# Fitting a helical minibinder to the sheet of holo-[acyl-carrier-protein] synthase

A β-sheet surface that mixes hydrocarbon with polar groups poses a double problem: a partner must cover the greasy side chains while compensating the hydroxyls and backbone groups that lose their water. The site on holo-[acyl-carrier-protein] synthase from Thermotogota was such a surface, with isoleucines and valine lying beside serines and threonine.

Target sequence: MNLNIRTGIDIVEISRMTESIAQRILGKDEKVIYDSLGGERRRMEFAAGRFAAKEAFVKALGRKDIEFSKIQFLTDEGGRPIPSDELKQLIKNSDLTVSISHEREYAVSIVILFGRDQNDNV

The starting design, a 69-residue minibinder, met it mainly with two helices.

Starting sequence: SKRIKETARAIFVSYLLLRQQGQNFSEDDIKATKKFIDVLKKNGKESAIDFSDILQRKGYELFMKYINN

All structures and outcomes here were computed rather than measured, and real binding may differ. Each variant was made from the best design so far and compared with it.

## 1. I11->R + Q21->K

These swaps were predicted to compromise affinity severely. In the binder's first helix, I11 had rested against target I9 and I110, while Q21 had hydrogen-bonded to the backbone of target L3 and I5. The variant could not be placed reliably. Burying a charge among isoleucines was a plausible cause, although neither swap was tested alone.

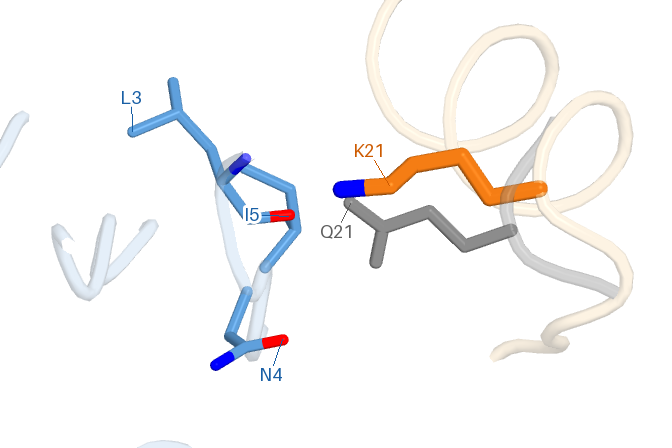
Q21->K overlaid on the earlier pose, with the old side chain gray, the new one orange, and target L3, N4 and I5 blue. Each close-up shows one of several predicted models, with close polar atoms joined by dashes; the text follows the consensus of the predictions, so the two can differ.

## 2. R3->V + S14->K

Against the best design so far, this variant's predicted binding was judged far worse. Binder V3 touched target S101 but lacked arginine's hydrogen bonds to the backbone of target G78 and G79. The binder's small S14 had sat against target I112; lysine instead hydrogen-bonded to target T7 and lay across I9 and I110. Binder L18 and Q21 each lost a contact, suggesting that the long, charged chain disturbed its neighbors.

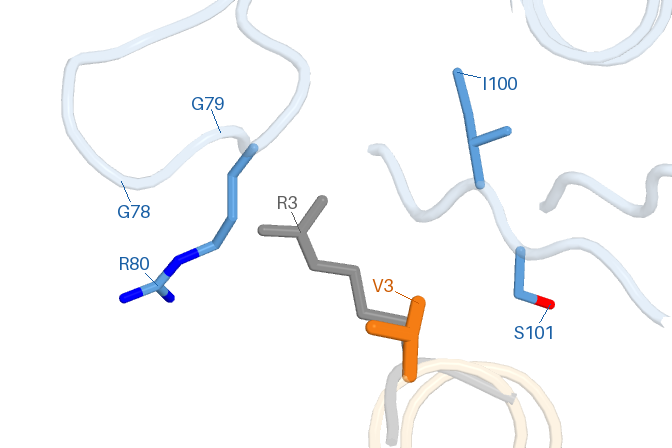
R3->V beside target G78, G79, R80, I100 and S101.

## 3. F25->A + D29->L

The prediction for this pair: a far worse binder. The binder's loop residue F25 had covered target I9, whereas alanine found no lasting partner. D29, in the second helix, had hydrogen-bonded to target T7 and the backbone of I9; leucine offered only packing against I9. Both nonpolar cover and polar anchoring were removed, and either loss could have mattered.

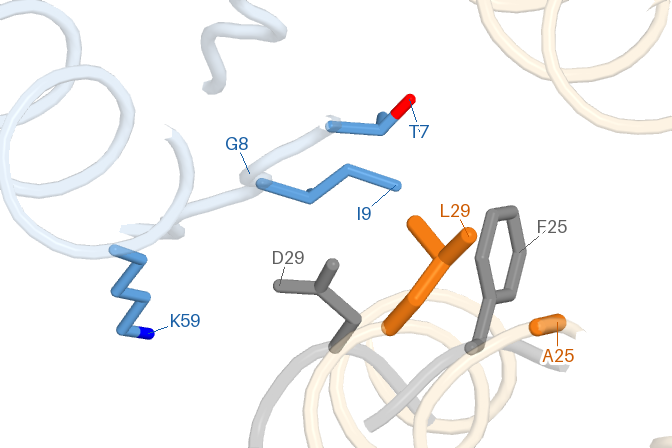
F25->A + D29->L near target T7, G8, I9 and K59.

## 4. D29->I + K45->G

For these swaps, the computed binding verdict was strongly unfavorable. No dependable pose emerged. Isoleucine could not supply binder D29's hydrogen bonds to the target strand, and glycine removed the loop side chain that had leaned on target E103.

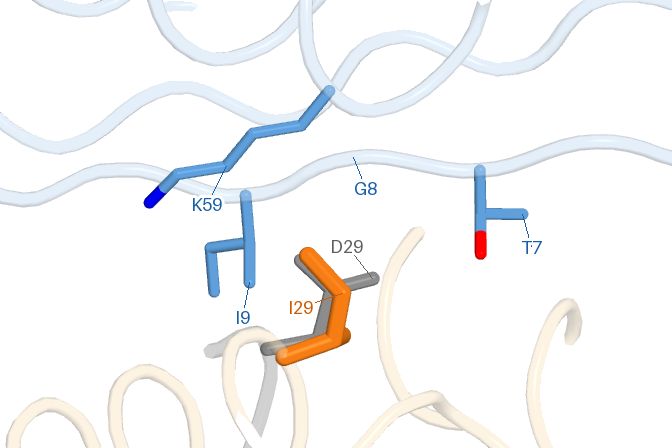
D29->I with target T7, G8, I9 and K59.

## 5. R3->L + I11->D + D28->Q

Against the target, this trio made for a far worse predicted binder. Binder R3 had bonded to the target backbone, I11 had met target I9 and I110, and D28 had only grazed target K59. The new arrangement was uncertain. As in variant 1, a charge at binder position 11 was a reasonable suspect, since hydrocarbon cannot replace the water around an ion.

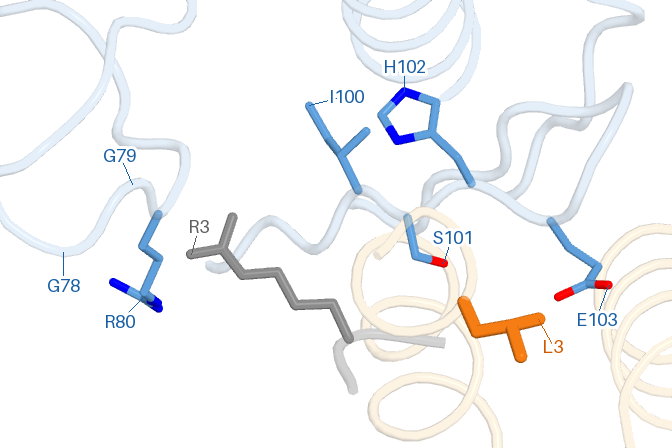
R3->L overlaid on the earlier pose, near target G78, G79, R80 and S101.

## 6. R3->Q + T7->H + D28->S

The model estimated that these swaps greatly diminished binding. Binder T7 had hydrogen-bonded to target S99 and S101; histidine kept only the bond to S99 and spread toward target I110. Binder I11 and S14 lost contact with target I110 and I112, respectively, as though the ring had propped up the helix. Binder Q3 lacked arginine's backbone bonds, and a new hydrogen bond from S28 to target K59 did not compensate.

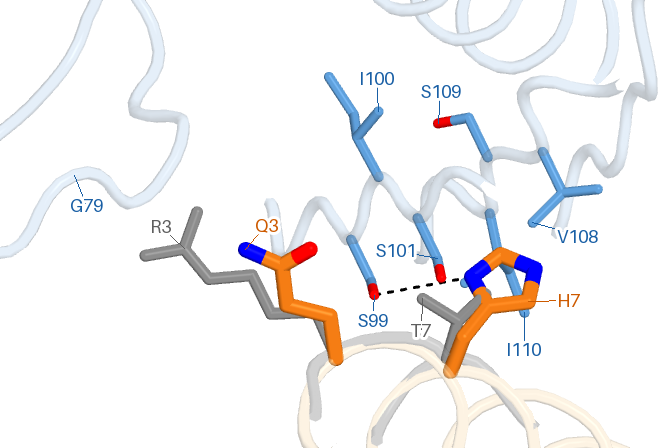
R3->Q + T7->H near target G79, S99, S101, V108 and I110.

## 7. R3->Y + V39->L

These swaps were expected to leave affinity about the same, and were not kept. Binder Y3 retained a hydrogen bond to the backbone of target G78 and lay against R80 and S101. In the second helix, L39 met target E103 and Y106 just as valine had. New contacts between binder S1 and target H102 may have balanced losses at binder K35 and F36.

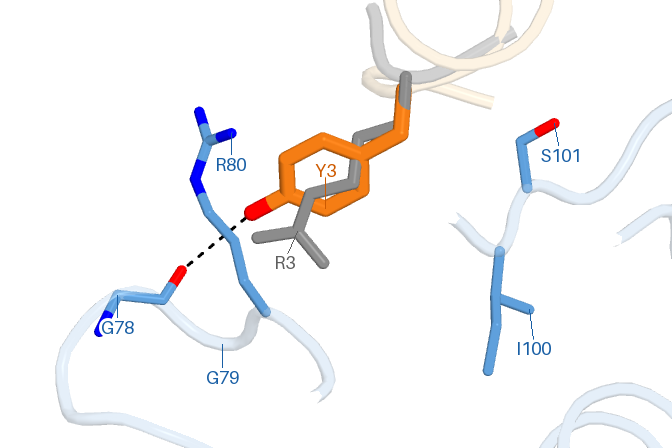
R3->Y beside target G78, G79, R80, I100 and S101.

## 8. D28->E + F36->Y

Compared with the best design so far, this variant's modelled binding was judged worse. Binder E28 reached target K59, while Y36 preserved phenylalanine's contacts with target I11 and V108 and added a hydrogen bond to S101. However, binder I4, T7 and A32 each gave up some packing. The added hydroxyl may have competed for space with the first helix.

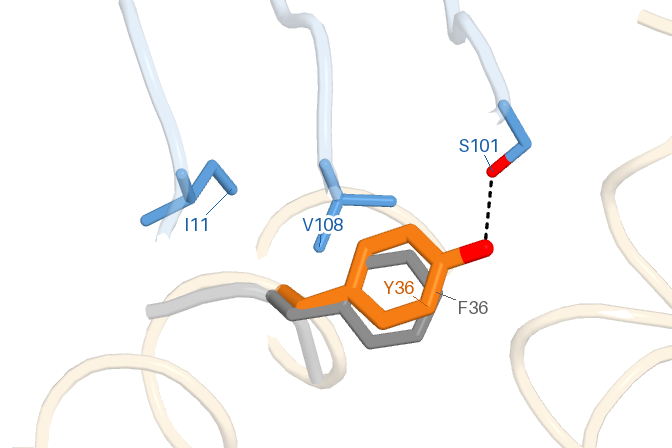
F36->Y with target I11, S101 and V108.

## 9. S14->F + L18->Y + Q21->H

The forecast for this combination: a much worse binder. The original side chains had followed the first helix across target I112, T7, I5 and L3. Their replacements yielded no trustworthy pose. Introducing three rings along a closely fitted face may have crowded it.

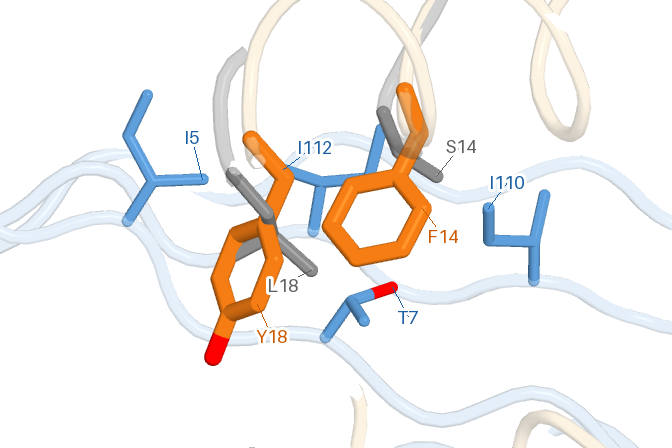
S14->F + L18->Y near target I5, T7, I110 and I112.

## 10. I4->L + S14->A + K45->L

Here the predicted binding verdict was favorable, and all three swaps were carried forward. Binder L4 extended isoleucine's contact with target S101 to H102 and E103. Binder A14 stayed against target I112 and L45 against target E103, although binder N43 lost some packing. Alanine favors helices and needs no hydrogen-bond partner, which may have suited its nonpolar neighbor, but the gain could not be assigned to one swap.

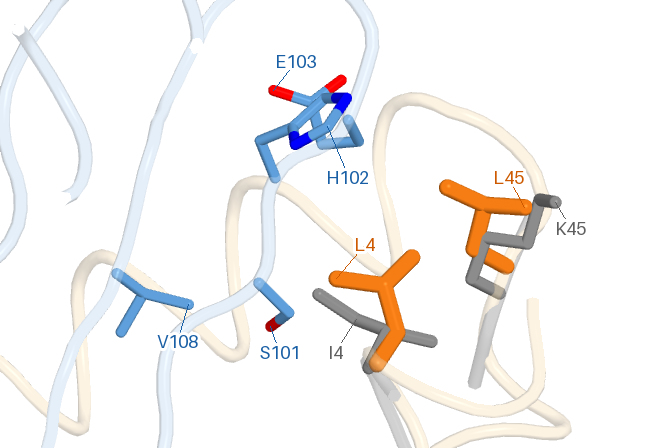
I4->L + K45->L beside target S101, H102, E103 and V108.

## 11. R3->P + L4->I

Against the target, this pair made for a far better predicted binder, which became the best design so far. Binder P3 kept contact with target S101 while giving up arginine's bonds to the backbone of G78 and G79. Binder position 4, isoleucine once again, retained only target E103. Elsewhere, binder F25 gained contact with target T7 as L18 lost it.

These contacts did not explain so large a gain. Proline is often comfortable in a helix's first turn, and may have helped set its shape.

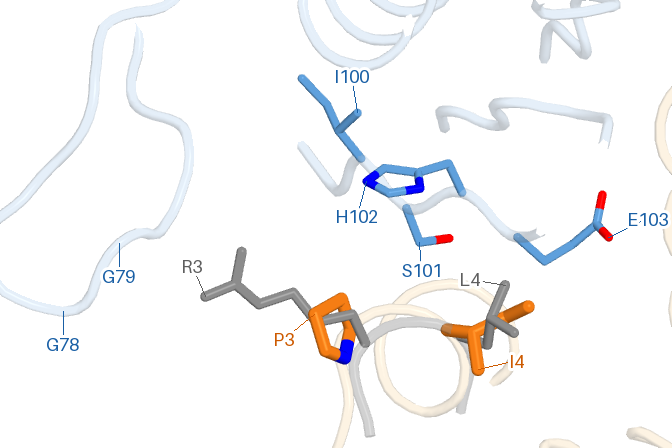
R3->P + L4->I near target G78, G79, S101, H102 and E103.

## 12. D29->A + V39->Y + L45->R

The model estimated that this set sharply diminished binding. Where binder V39 and L45 had simply touched target E103, Y39 added hydrogen bonds and R45 a salt bridge. Yet A29 lost aspartate's bonds to target T7 and the I9 backbone, and binder K35 and N43 also lost hydrogen bonds. New polar contacts at a target loop apparently could not repay those losses.

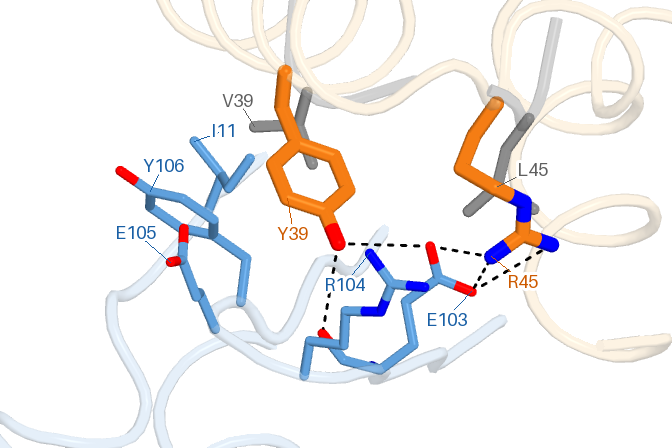
V39->Y + L45->R with target I11, E103, R104, E105 and Y106.

## 13. T33->N + K35->Y

These swaps were predicted to compromise affinity heavily. In the binder's second helix, T33 had only brushed target I9, whereas K35 had lain against target I11 and Y106 and hydrogen-bonded to the latter. A rigid ring might not have reproduced lysine's flexible reach, but without a credible pose the cause remained open.

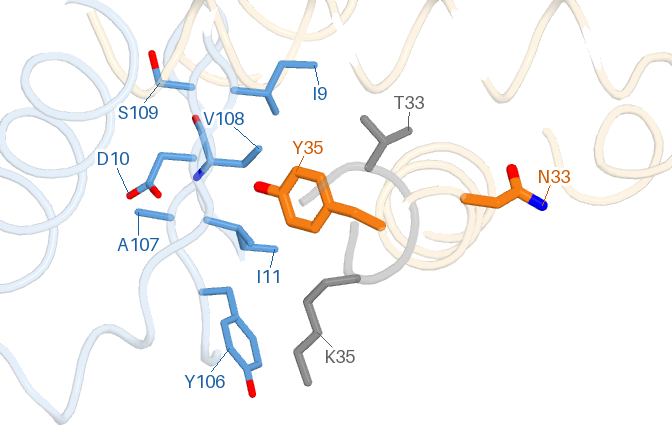
T33->N + K35->Y overlaid on the earlier pose, near target I9, I11, Y106 and V108.

## 14. E6->K + D29->P + K35->A

Set against the best design so far, this variant's computed binding was judged far worse. Its placement was unresolved, and each swap carried a likely cost. Lysine reversed the charge of binder E6, which had formed a salt bridge with target R80. Proline removed binder D29's strand-binding carboxylate, and alanine lacked K35's means of bonding to target Y106.

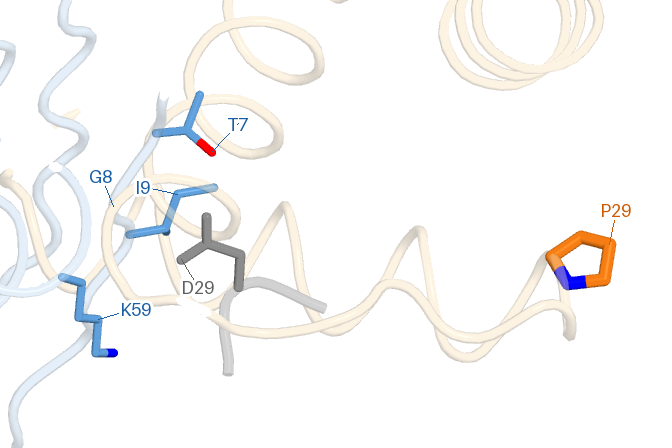
D29->P overlaid on the earlier pose, with target T7, G8, I9 and K59.

## 15. T7->Y + A10->F

The prediction for these two swaps: a far weaker binder. Binder Y7 covered target V108, S109 and I110 but forfeited threonine's hydrogen bonds to S99 and S101. Binder A10 had scarcely reached target I110 and I112, whereas phenylalanine pressed against T97 and S99. Binder F36, V39 and N43 lost contacts too, suggesting that bulk under the first helix displaced the second.

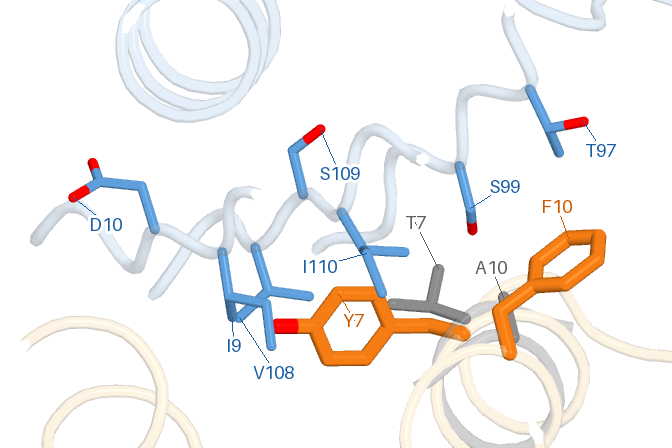
T7->Y + A10->F near target T97, S99, V108, S109 and I110.

## 16. I4->Y + L18->F + Q21->M

For this trio, the modelled binding verdict was strongly unfavorable. Binder I4 had touched target E103; tyrosine reached further and hydrogen-bonded to the backbone of E103 and Y106. Binder F18 spread from target I5 onto R6 and T7, and M21 settled on I5, which glutamine had by then only skimmed. Binder P3, F25 and D28 lost contacts, but the exchange did not clearly explain so large a decline.

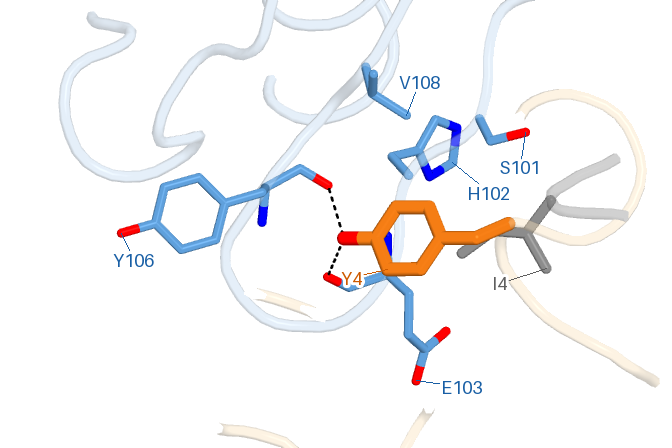
I4->Y among target S101, H102, E103, Y106 and V108.

## 17. I4->E + L18->G + K35->M

Against the target, these swaps made for a much poorer predicted binder. No reliable complex was obtained. Glutamate at binder position 4 could have repelled target E103, glycine removed L18's cover of target I5 and may have loosened the helix, and methionine lacked the amine with which K35 had bonded to target Y106.

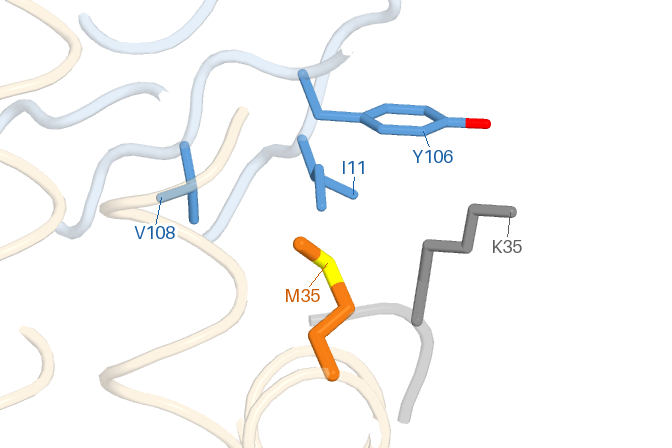
K35->M overlaid on the earlier pose, with target I11, Y106 and V108.

## What the target asked of a binder

The best design overall was variant 11, predicted to bind far better than the start and modelled with a confident interface. Its net changes were R3->P + S14->A + K45->L.

Final sequence: SKPIKETARAIFVAYLLLRQQGQNFSEDDIKATKKFIDVLKKNGLESAIDFSDILQRKGYELFMKYINN

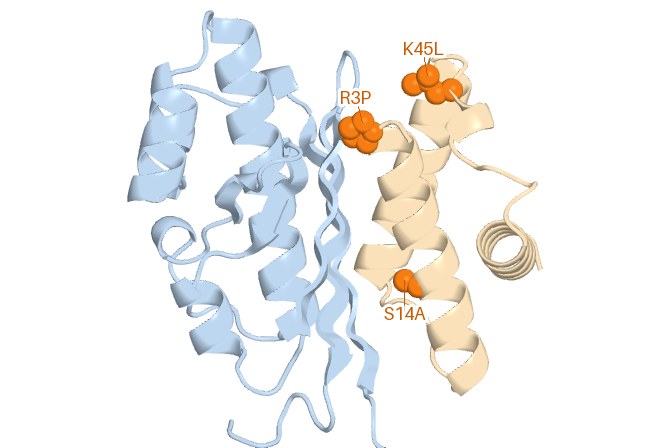
The final complex, with the target pale blue, the binder pale orange, and side chains differing from the start as orange spheres.

The predictions favored nonpolar cover for the sheet: binder I11 over target I9 and I110, L17 and L18 over target I5, F25 over target T7 and I9, and F36 over target I11 and V108. Alongside these, they favored short polar anchors, with binder T7 bonding to target S99 and S101, and binder D29 to target T7 and the I9 backbone. The best design also kept binder E6 paired with target R80 and binder K35 with target Y106.

The preferred binder had proline at position 3, isoleucine at 4, alanine at 14 and leucine at 45. Because swaps always came in groups, these individual preferences remained inferences. The predictions argued against charge at binder position 11, bulk at 7 or 14, and replacement of D29 or K35. Extra hydrogen bonds elsewhere generally did not rescue a variant that disturbed this close fit to the sheet.